# A nanobody against an FeS cluster biogenesis protein, swap by swap

The surface this nanobody covers on its target, an FeS cluster biogenesis domain-containing protein, runs from an N-terminal loop across a lysine-rich helix to a neighbouring strand and turn. Charged side chains lie among hydrophobic ones. All structures and binding effects here are computed, not measured.

Target sequence: MIKEIKFTDKAIKQIKHLLSQKDKGSFFRIAIKGGGCSGFQYDFSVDKKPQEDDLKFENILIDKTSADMLKGSEVDYVSELIGNSFKISNPKSKSSCGCGVSFSL

Starting nanobody: EVQLLESGGGEVQPGGSLRLSCAASGFDFDIHAMSWYRQAPGKQREWVSVIYIVGNTEYAESVKGRFTISRDNAKNTLYLQMSSLRAEDTAVYYCAKQDLYIYSTRNYWGQGTLVTVKP

In silico complex, binder last:
Amino acid sequence: MIKEIKFTDKAIKQIKHLLSQKDKGSFFRIAIKGGGCSGFQYDFSVDKKPQEDDLKFENILIDKTSADMLKGSEVDYVSELIGNSFKISNPKSKSSCGCGVSFSL
Amino acid sequence: EVQLLESGGGEVQPGGSLRLSCAASGFDFDIHAMSWYRQAPGKQREWVSVIYIVGNTEYAESVKGRFTISRDNAKNTLYLQMSSLRAEDTAVYYCAKQDLYIYSTRNYWGQGTLVTVKP
């Protein structure tokens, strides 16, 4: 069973906004990195070109390993009292730390 | 509800030009990549071109240098400027909007507009 990665309109609007401030043809990268209080963390960056194993959607890149870990997730952009940020709702996540940017499997 | 309405098709001589339009409604046009596809009689639908949310474009090799995709976000309209038309370009042309999912590409399609290049 293939599980999708969904992006909300708010997430795409913010990604477009960020990319409009960069060189034409830039991509927004979502990656999972080791580290953070729960052992993994989401990383959001701007990248100029795809790598060999990247999945590409719109102007978004996700490497294959990160994409496999994100299957079934929803990427959103939310407004909170402390500021605006991307939020990933990942059904495979067992926990997240109080900072909200890291998770464990 | 997503609606895509293509227009601008017709008959043209080889070497001629046509401009296709696609009026879009029911979604936030400027945050979606938009594409053209075509289907010749007896063939499978094939991708022609895409324009992404920041304006970069890609083309099928068979149309590169002859077709130009563009968009007007203020008018919610997608365009395909076709030039140097050939008999093999005869097809129904479809405007397409992709769903906001990775791993599961679902397109919303218009009704199509027929382009006929007469010998």

Numbering is sequential along each chain and follows no antibody scheme. At the start, the binder's CDR1 meets the helix, CDR2 spans the helix and the turn around target Glu58, and CDR3 lies along the N-terminal loop. Each variant is built on, and compared with, the best design so far, called the reference.

## Y103L and S104R

For Y103L with S104R, the predicted outcome is a loss of affinity. In CDR3, Tyr103 rests against target Ile2, Ile5, Leu55, Ala67 and Lys71, and Ser104 against target Glu4. Leucine may cover that patch less well than a broad ring, but the variant cannot be placed reliably, and either swap could be responsible.

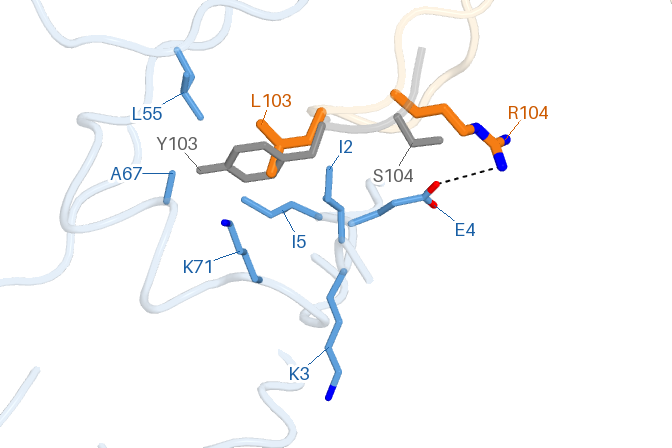
Y103L and S104R near target Glu4, Ile5, Leu55 and Lys71, with old side chains gray, new ones orange and target residues blue. Throughout, dashed lines are the polar contacts of just the one model drawn; the text follows the consensus of the predictions, so the two can differ.

## Y101R and Y103G

Given Y101R and Y103G, the nanobody is predicted to bind worse. Tyr101 in CDR3 lies against target Glu4 and Lys6. Glycine at 103 removes the ring and frees the backbone, a plausible cost, though without a trustworthy model of the complex the arginine's part is unknown.

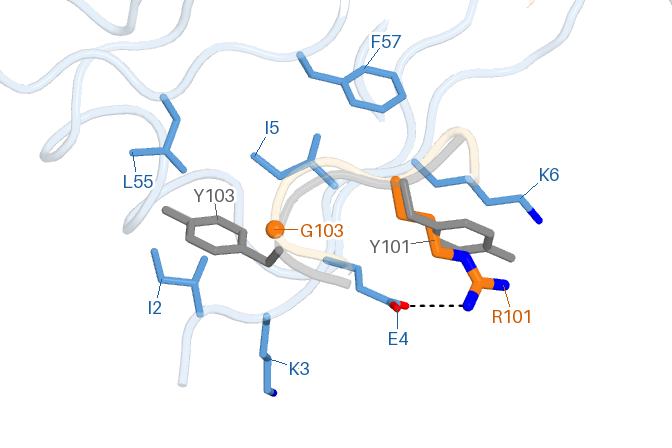
Y101R and Y103G beside target Glu4, Ile5, Lys6 and Leu55.

## Q98P and Y101L

Swapping in Q98P and Y101L is expected to leave a weaker binder. Gln98 normally touches target Phe57, while Tyr101 covers target Glu4 and Lys6. Proline could distort CDR3, or leucine could suit those charged neighbours poorly; the new geometry is too uncertain to say.

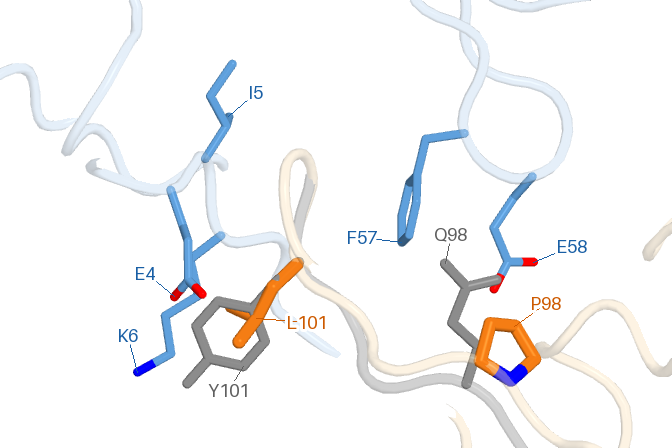
Q98P and Y101L with target Glu4, Lys6 and Phe57.

## Q98I and Y101Q

Modelled on the target, the Q98I and Y101Q variant seems to bind about as well, so the reference stays. Ile98 only grazes target Glu58, and Gln101 brushes the N-terminal loop and target Phe57. Binder Leu100 loses its backbone hydrogen bond to target Phe7 but gains packing against Phe7, Glu58 and Ile60, which may compensate.

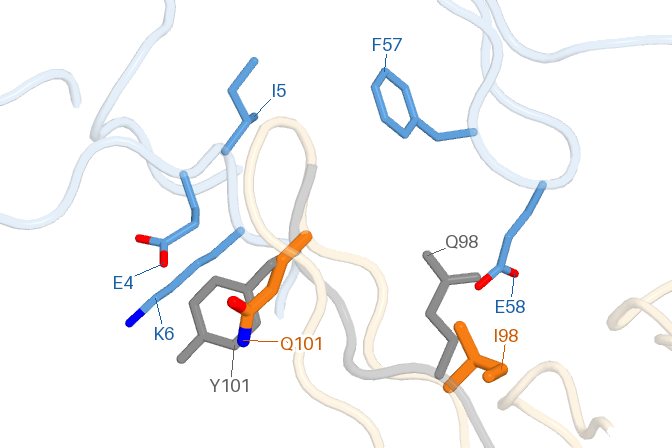
Q98I and Y101Q near target Glu4, Lys6, Phe57 and Glu58.

## Y52T and Y103N

Following Y52T and Y103N, predicted binding is greatly reduced. Tyr52 in CDR2 leans on target Glu58, and Tyr103 covers the patch around target Ile5 and Leu55. Small polar replacements probably give up packing at both sites, although no dependable arrangement emerges to confirm it.

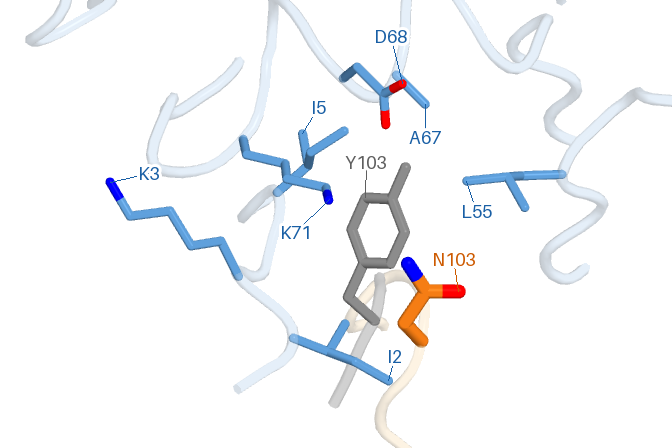
Y103N among target Ile5, Leu55, Ala67 and Lys71.

## I53F and R106N

The prediction for I53F with R106N is lower affinity. Ile53 in CDR2 sits against target Lys16, whereas Arg106 in CDR3 has no lasting partner. That makes the bulkier phenylalanine the likelier culprit, but the swaps are not separated and the variant's placement is unclear.

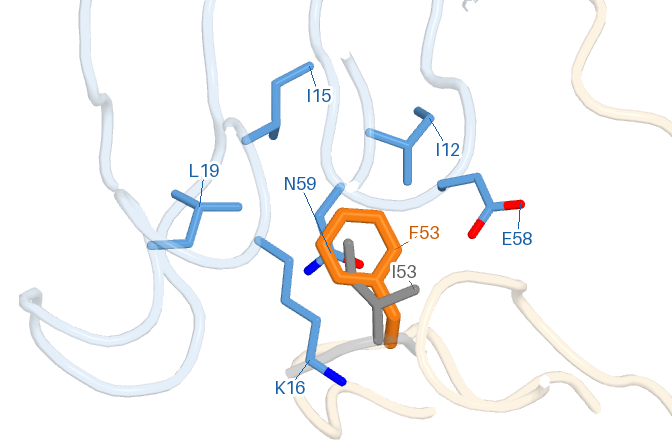
I53F near target Ile12, Lys16, Leu19 and Glu58.

## H32N and Y101R

If the binder is given H32N and Y101R, it is predicted to bind better, and both swaps enter the reference. Arg101 keeps the tyrosine's packing against target Glu4 and Lys6 and adds a salt bridge to Glu4. In CDR1, His32 skims target Glu58, while Asn32 makes no persistent contact. The salt bridge is the natural explanation, though Asn32 may contribute.

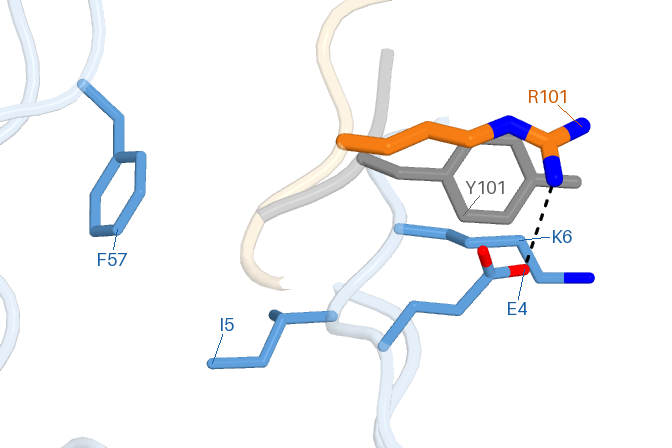
Y101R alongside target Glu4 and Lys6.

## I53T

Swapping in I53T alone leaves a much weaker predicted binder, with no well-defined position on the target. Ile53 presumably packs against the hydrocarbon stem of target Lys16. Threonine keeps the branching but is shorter and polar, so hydrophobic bulk appears to matter here.

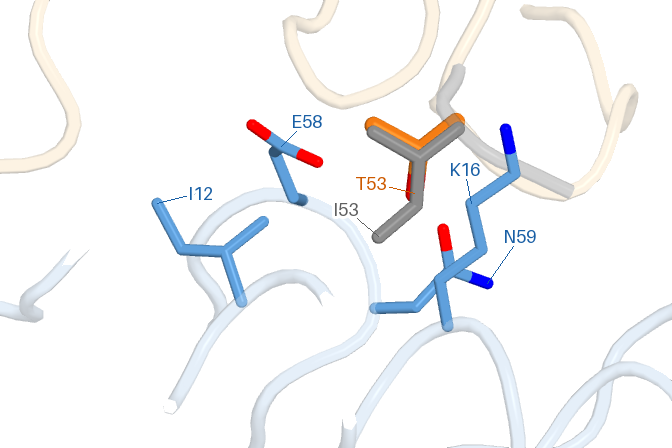
I53T with target Ile12, Lys16, Glu58 and Asn59.

## A33L and I102F

The A33L and I102F variant is modelled as a far weaker binder. Ala33 in CDR1 just reaches target Glu58. Ile102 pairs its backbone with target Ile5 and nestles against Ile5, Phe7 and Phe57. Both replacements are larger, so crowding is plausible, though the resulting complex is too uncertain to show it.

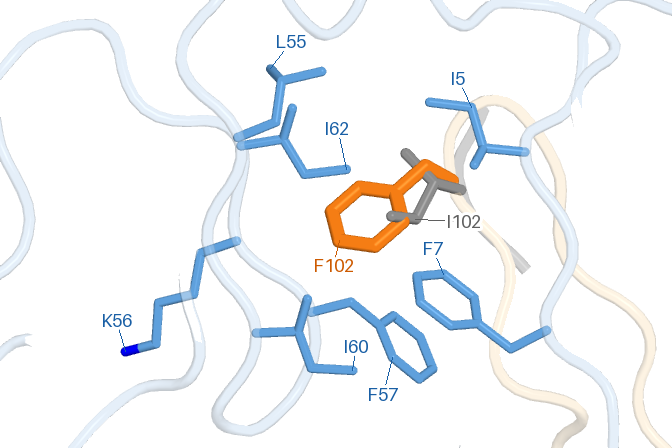
I102F among target Ile5, Phe7, Leu55 and Phe57.

## I31D and L100V

After I31D and L100V, computed binding falls sharply. Ile31 in CDR1 lies against target Asp9 and Lys13, and Leu100 against target Phe7, Ile12 and Glu58. Aspartate may repel Asp9, and valine may fall short of leucine's partners. With no reliable structure, both remain inferences.

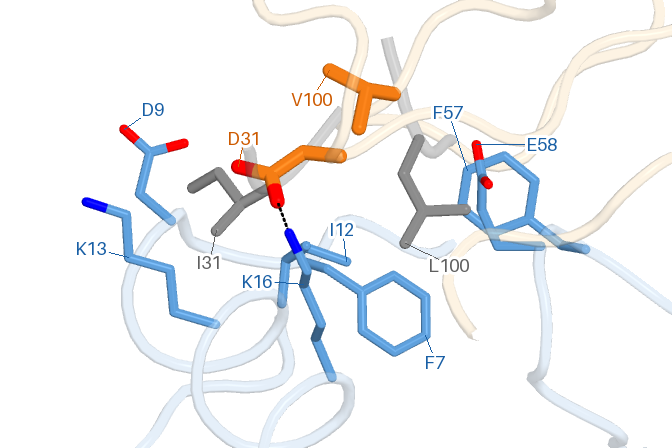
I31D and L100V near target Phe7, Asp9, Ile12 and Lys13.

## I53S and R101Y

For I53S with R101Y, the predicted outcome is a large loss of affinity. The swaps remove the isoleucine that meets target Lys16 and the charge that pairs with target Glu4, and the binder finds no convincing fit. Given the threonine result, serine alone could explain much of this.

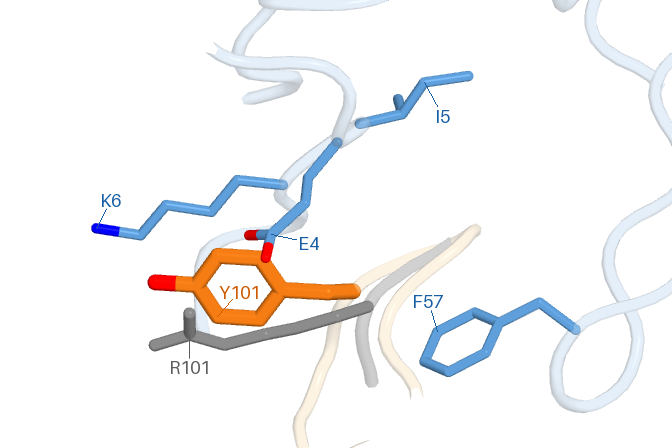
R101Y beside target Glu4, Lys6 and Phe57.

## D28K

Given D28K, the nanobody is expected to bind worse. Asp28 in CDR1 forms a salt bridge with target Lys13, and Lys28 forms one with target Asp9 instead. The trade is uneven, perhaps because it brings another positive charge toward a helix already rich in lysine.

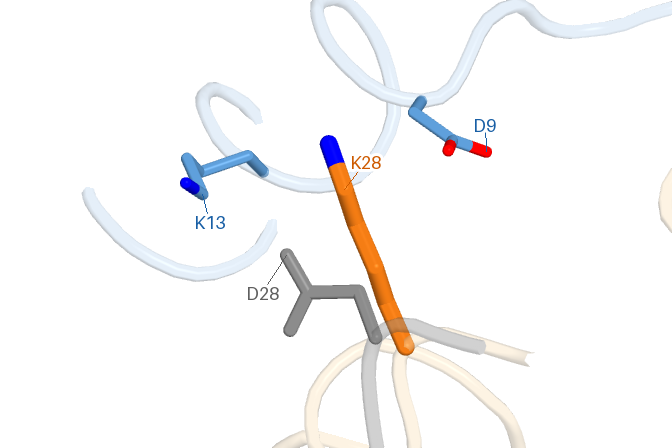
D28K with target Asp9 and Lys13.

## I53A and R101Y

Swapping in I53A and R101Y is expected to leave a far weaker binder. Alanine is nonpolar but probably too short to replace Ile53 against target Lys16, and tyrosine cannot form the salt bridge to target Glu4. The binding geometry is unresolved, as is each swap's share of the loss.

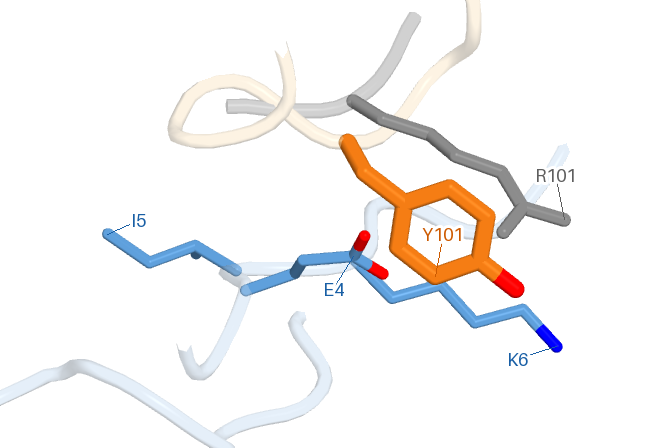
R101Y next to target Glu4, Ile5 and Lys6.

## V54L and N56G

Modelled in the complex, the V54L and N56G variant seems a weaker binder. In CDR2, Leu54 keeps valine's contacts with target Lys16 and Leu19 and also reaches Asn59, but Gly56 gives up the hydrogen bond to that asparagine. Binder Ile53 comes off target Lys16, and binder Glu58 loses its salt bridge to target Lys56. These losses apparently outweigh the gains, which include Leu100 meeting target Phe57.

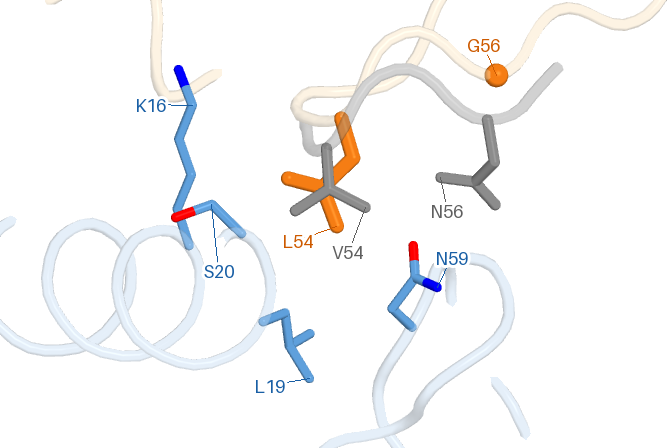
V54L and N56G near target Lys16, Leu19 and Asn59.

## D99P

Following D99P, predicted binding is enhanced, and the proline joins the reference. Asp99 in CDR3 has no stable contact with the target, and Pro99 merely brushes target Phe57, so contacts hardly explain the gain. Proline may hold the loop nearer its bound shape, or shedding the negative charge may help.

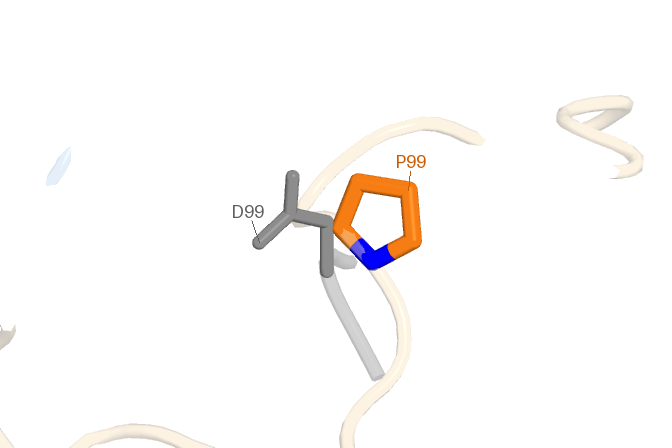
D99P, with no target residue close enough to be drawn.

## Q98R and N107Y

The prediction for Q98R with N107Y is a gain of affinity, and both CDR3 swaps are carried forward. Gln98 lightly touches target Phe57 and Glu58, while Arg98 has no consistent partner, nor does either residue at 107. The contacts offer no explanation; an effect on loop conformation is possible.

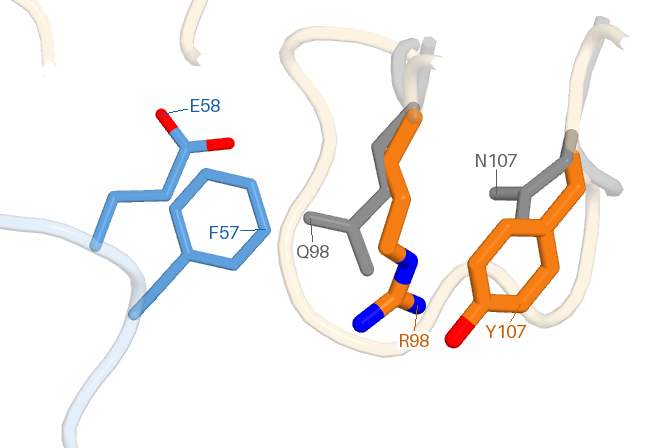
Q98R and N107Y with target Phe57 and Glu58.

## R98Y and S104R

If the binder is given R98Y and S104R, it is predicted to bind far worse. Tyr98 gains a glancing contact with target Glu58, and Arg104 turns serine's faint touch on target Glu4 into a salt bridge. Neither accounts for the loss. Arg104 might compete with Arg101 for Glu4, or Arg98 might have been supporting the loop.

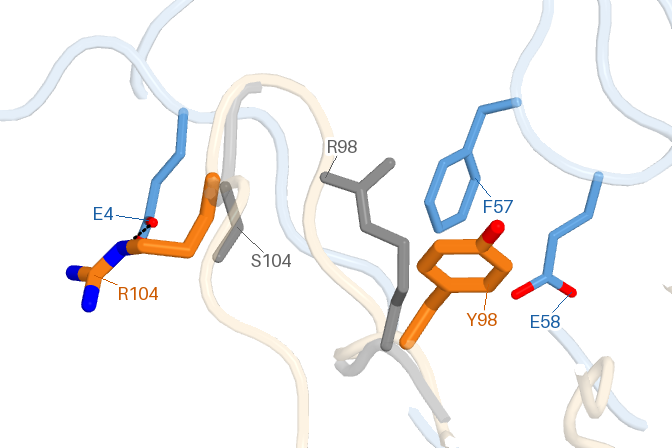
R98Y and S104R near target Glu4, Phe57 and Glu58.

## A33S and R101Y

Swapping in A33S and R101Y leaves a much weaker predicted binder. Ser33 hydrogen-bonds to target Glu58, where alanine simply packs. Tyr101 still lies against target Glu4 and Lys6 but forfeits the salt bridge, while relieving arginine's closeness to the positive Lys6. Elsewhere, Arg98 gains a salt bridge to target Glu58, and Ser104 packs against and hydrogen-bonds to target Glu4. Losing Arg101 may outweigh all this, though serine could carry its own cost.

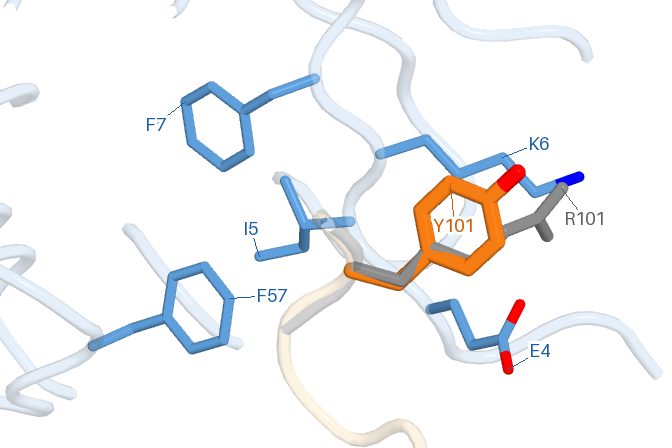
R101Y among target Glu4, Lys6, Phe7 and Phe57.

## N56D and Y103G

The N56D and Y103G variant, modelled on the target, seems to bind more weakly. Asn56 by now only skims target Asn59, and Asp56 is similarly peripheral. Gly103 abandons the tyrosine's packing against target Ile5, Leu55 and Lys71, just grazing Glu4, and binder Ile102 also loses its packing on Ile5. The missing ring is the likelier cause.

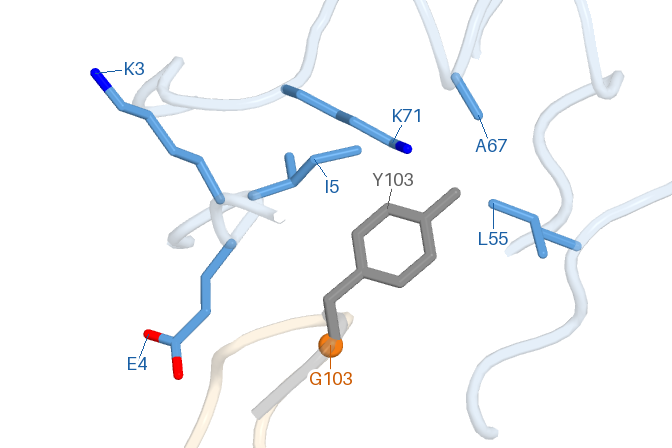
Y103G near target Glu4, Ile5, Leu55 and Lys71.

## What this target wants

The best design is the reference reached with Q98R and N107Y. It carries H32N, Q98R, D99P, Y101R and N107Y, and is predicted to bind far better than the start, with a confidently modelled interface.

Final sequence: EVQLLESGGGEVQPGGSLRLSCAASGFDFDINAMSWYRQAPGKQREWVSVIYIVGNTEYAESVKGRFTISRDNAKNTLYLQMSSLRAEDTAVYYCAKRPLRIYSTRYYWGQGTLVTVKP

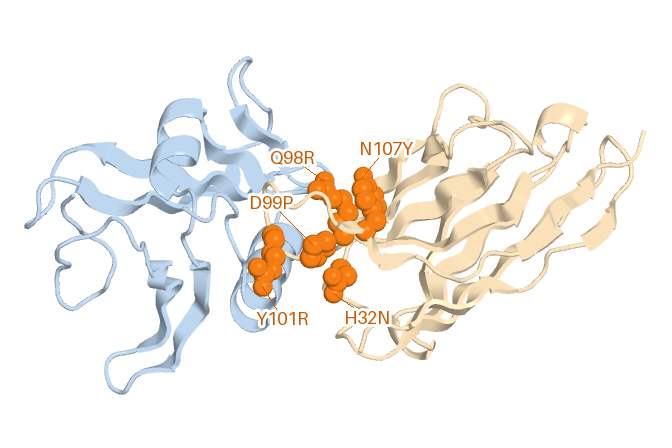
The whole final complex, with the target pale blue, the binder pale orange and side chains that differ from the start as orange spheres.

The predictions favor a CDR3 that pairs its backbone with the target's N-terminal loop, Leu100 with target Phe7 and Ile102 with target Ile5. Their aliphatic side chains meet target Ile12 and the hydrophobic patch around Phe7 and Phe57. Position 101 seems best served by arginine, which reaches target Glu4, and 103 by tyrosine, spread over target Ile5, Leu55 and Lys71. These preferences all come from paired swaps. Proline at 99 is predicted to help on its own, and Arg98 and Tyr107 together, despite little direct contact.

On the helix, the models favor acidic residues facing the lysines: Asp28 opposite target Lys13, with the untested Asp30 opposite Lys16. Binder Ile31, Ile53 and Val54 supply aliphatic packing, and the evidence is clearest for Ile53. At the strand and turn, the best design keeps the small Ala33 and aromatic Tyr52 against target Glu58, and its own Glu58 paired with target Lys56.

The predictions argue against a small or polar residue at binder position 53, a positive charge at 28 and, less directly, losing the ring at 103, enlarging 33 or 102, or placing arginine at 104. They also show that a new salt bridge is no guarantee of improvement, since several variants gain one and are still predicted to bind worse.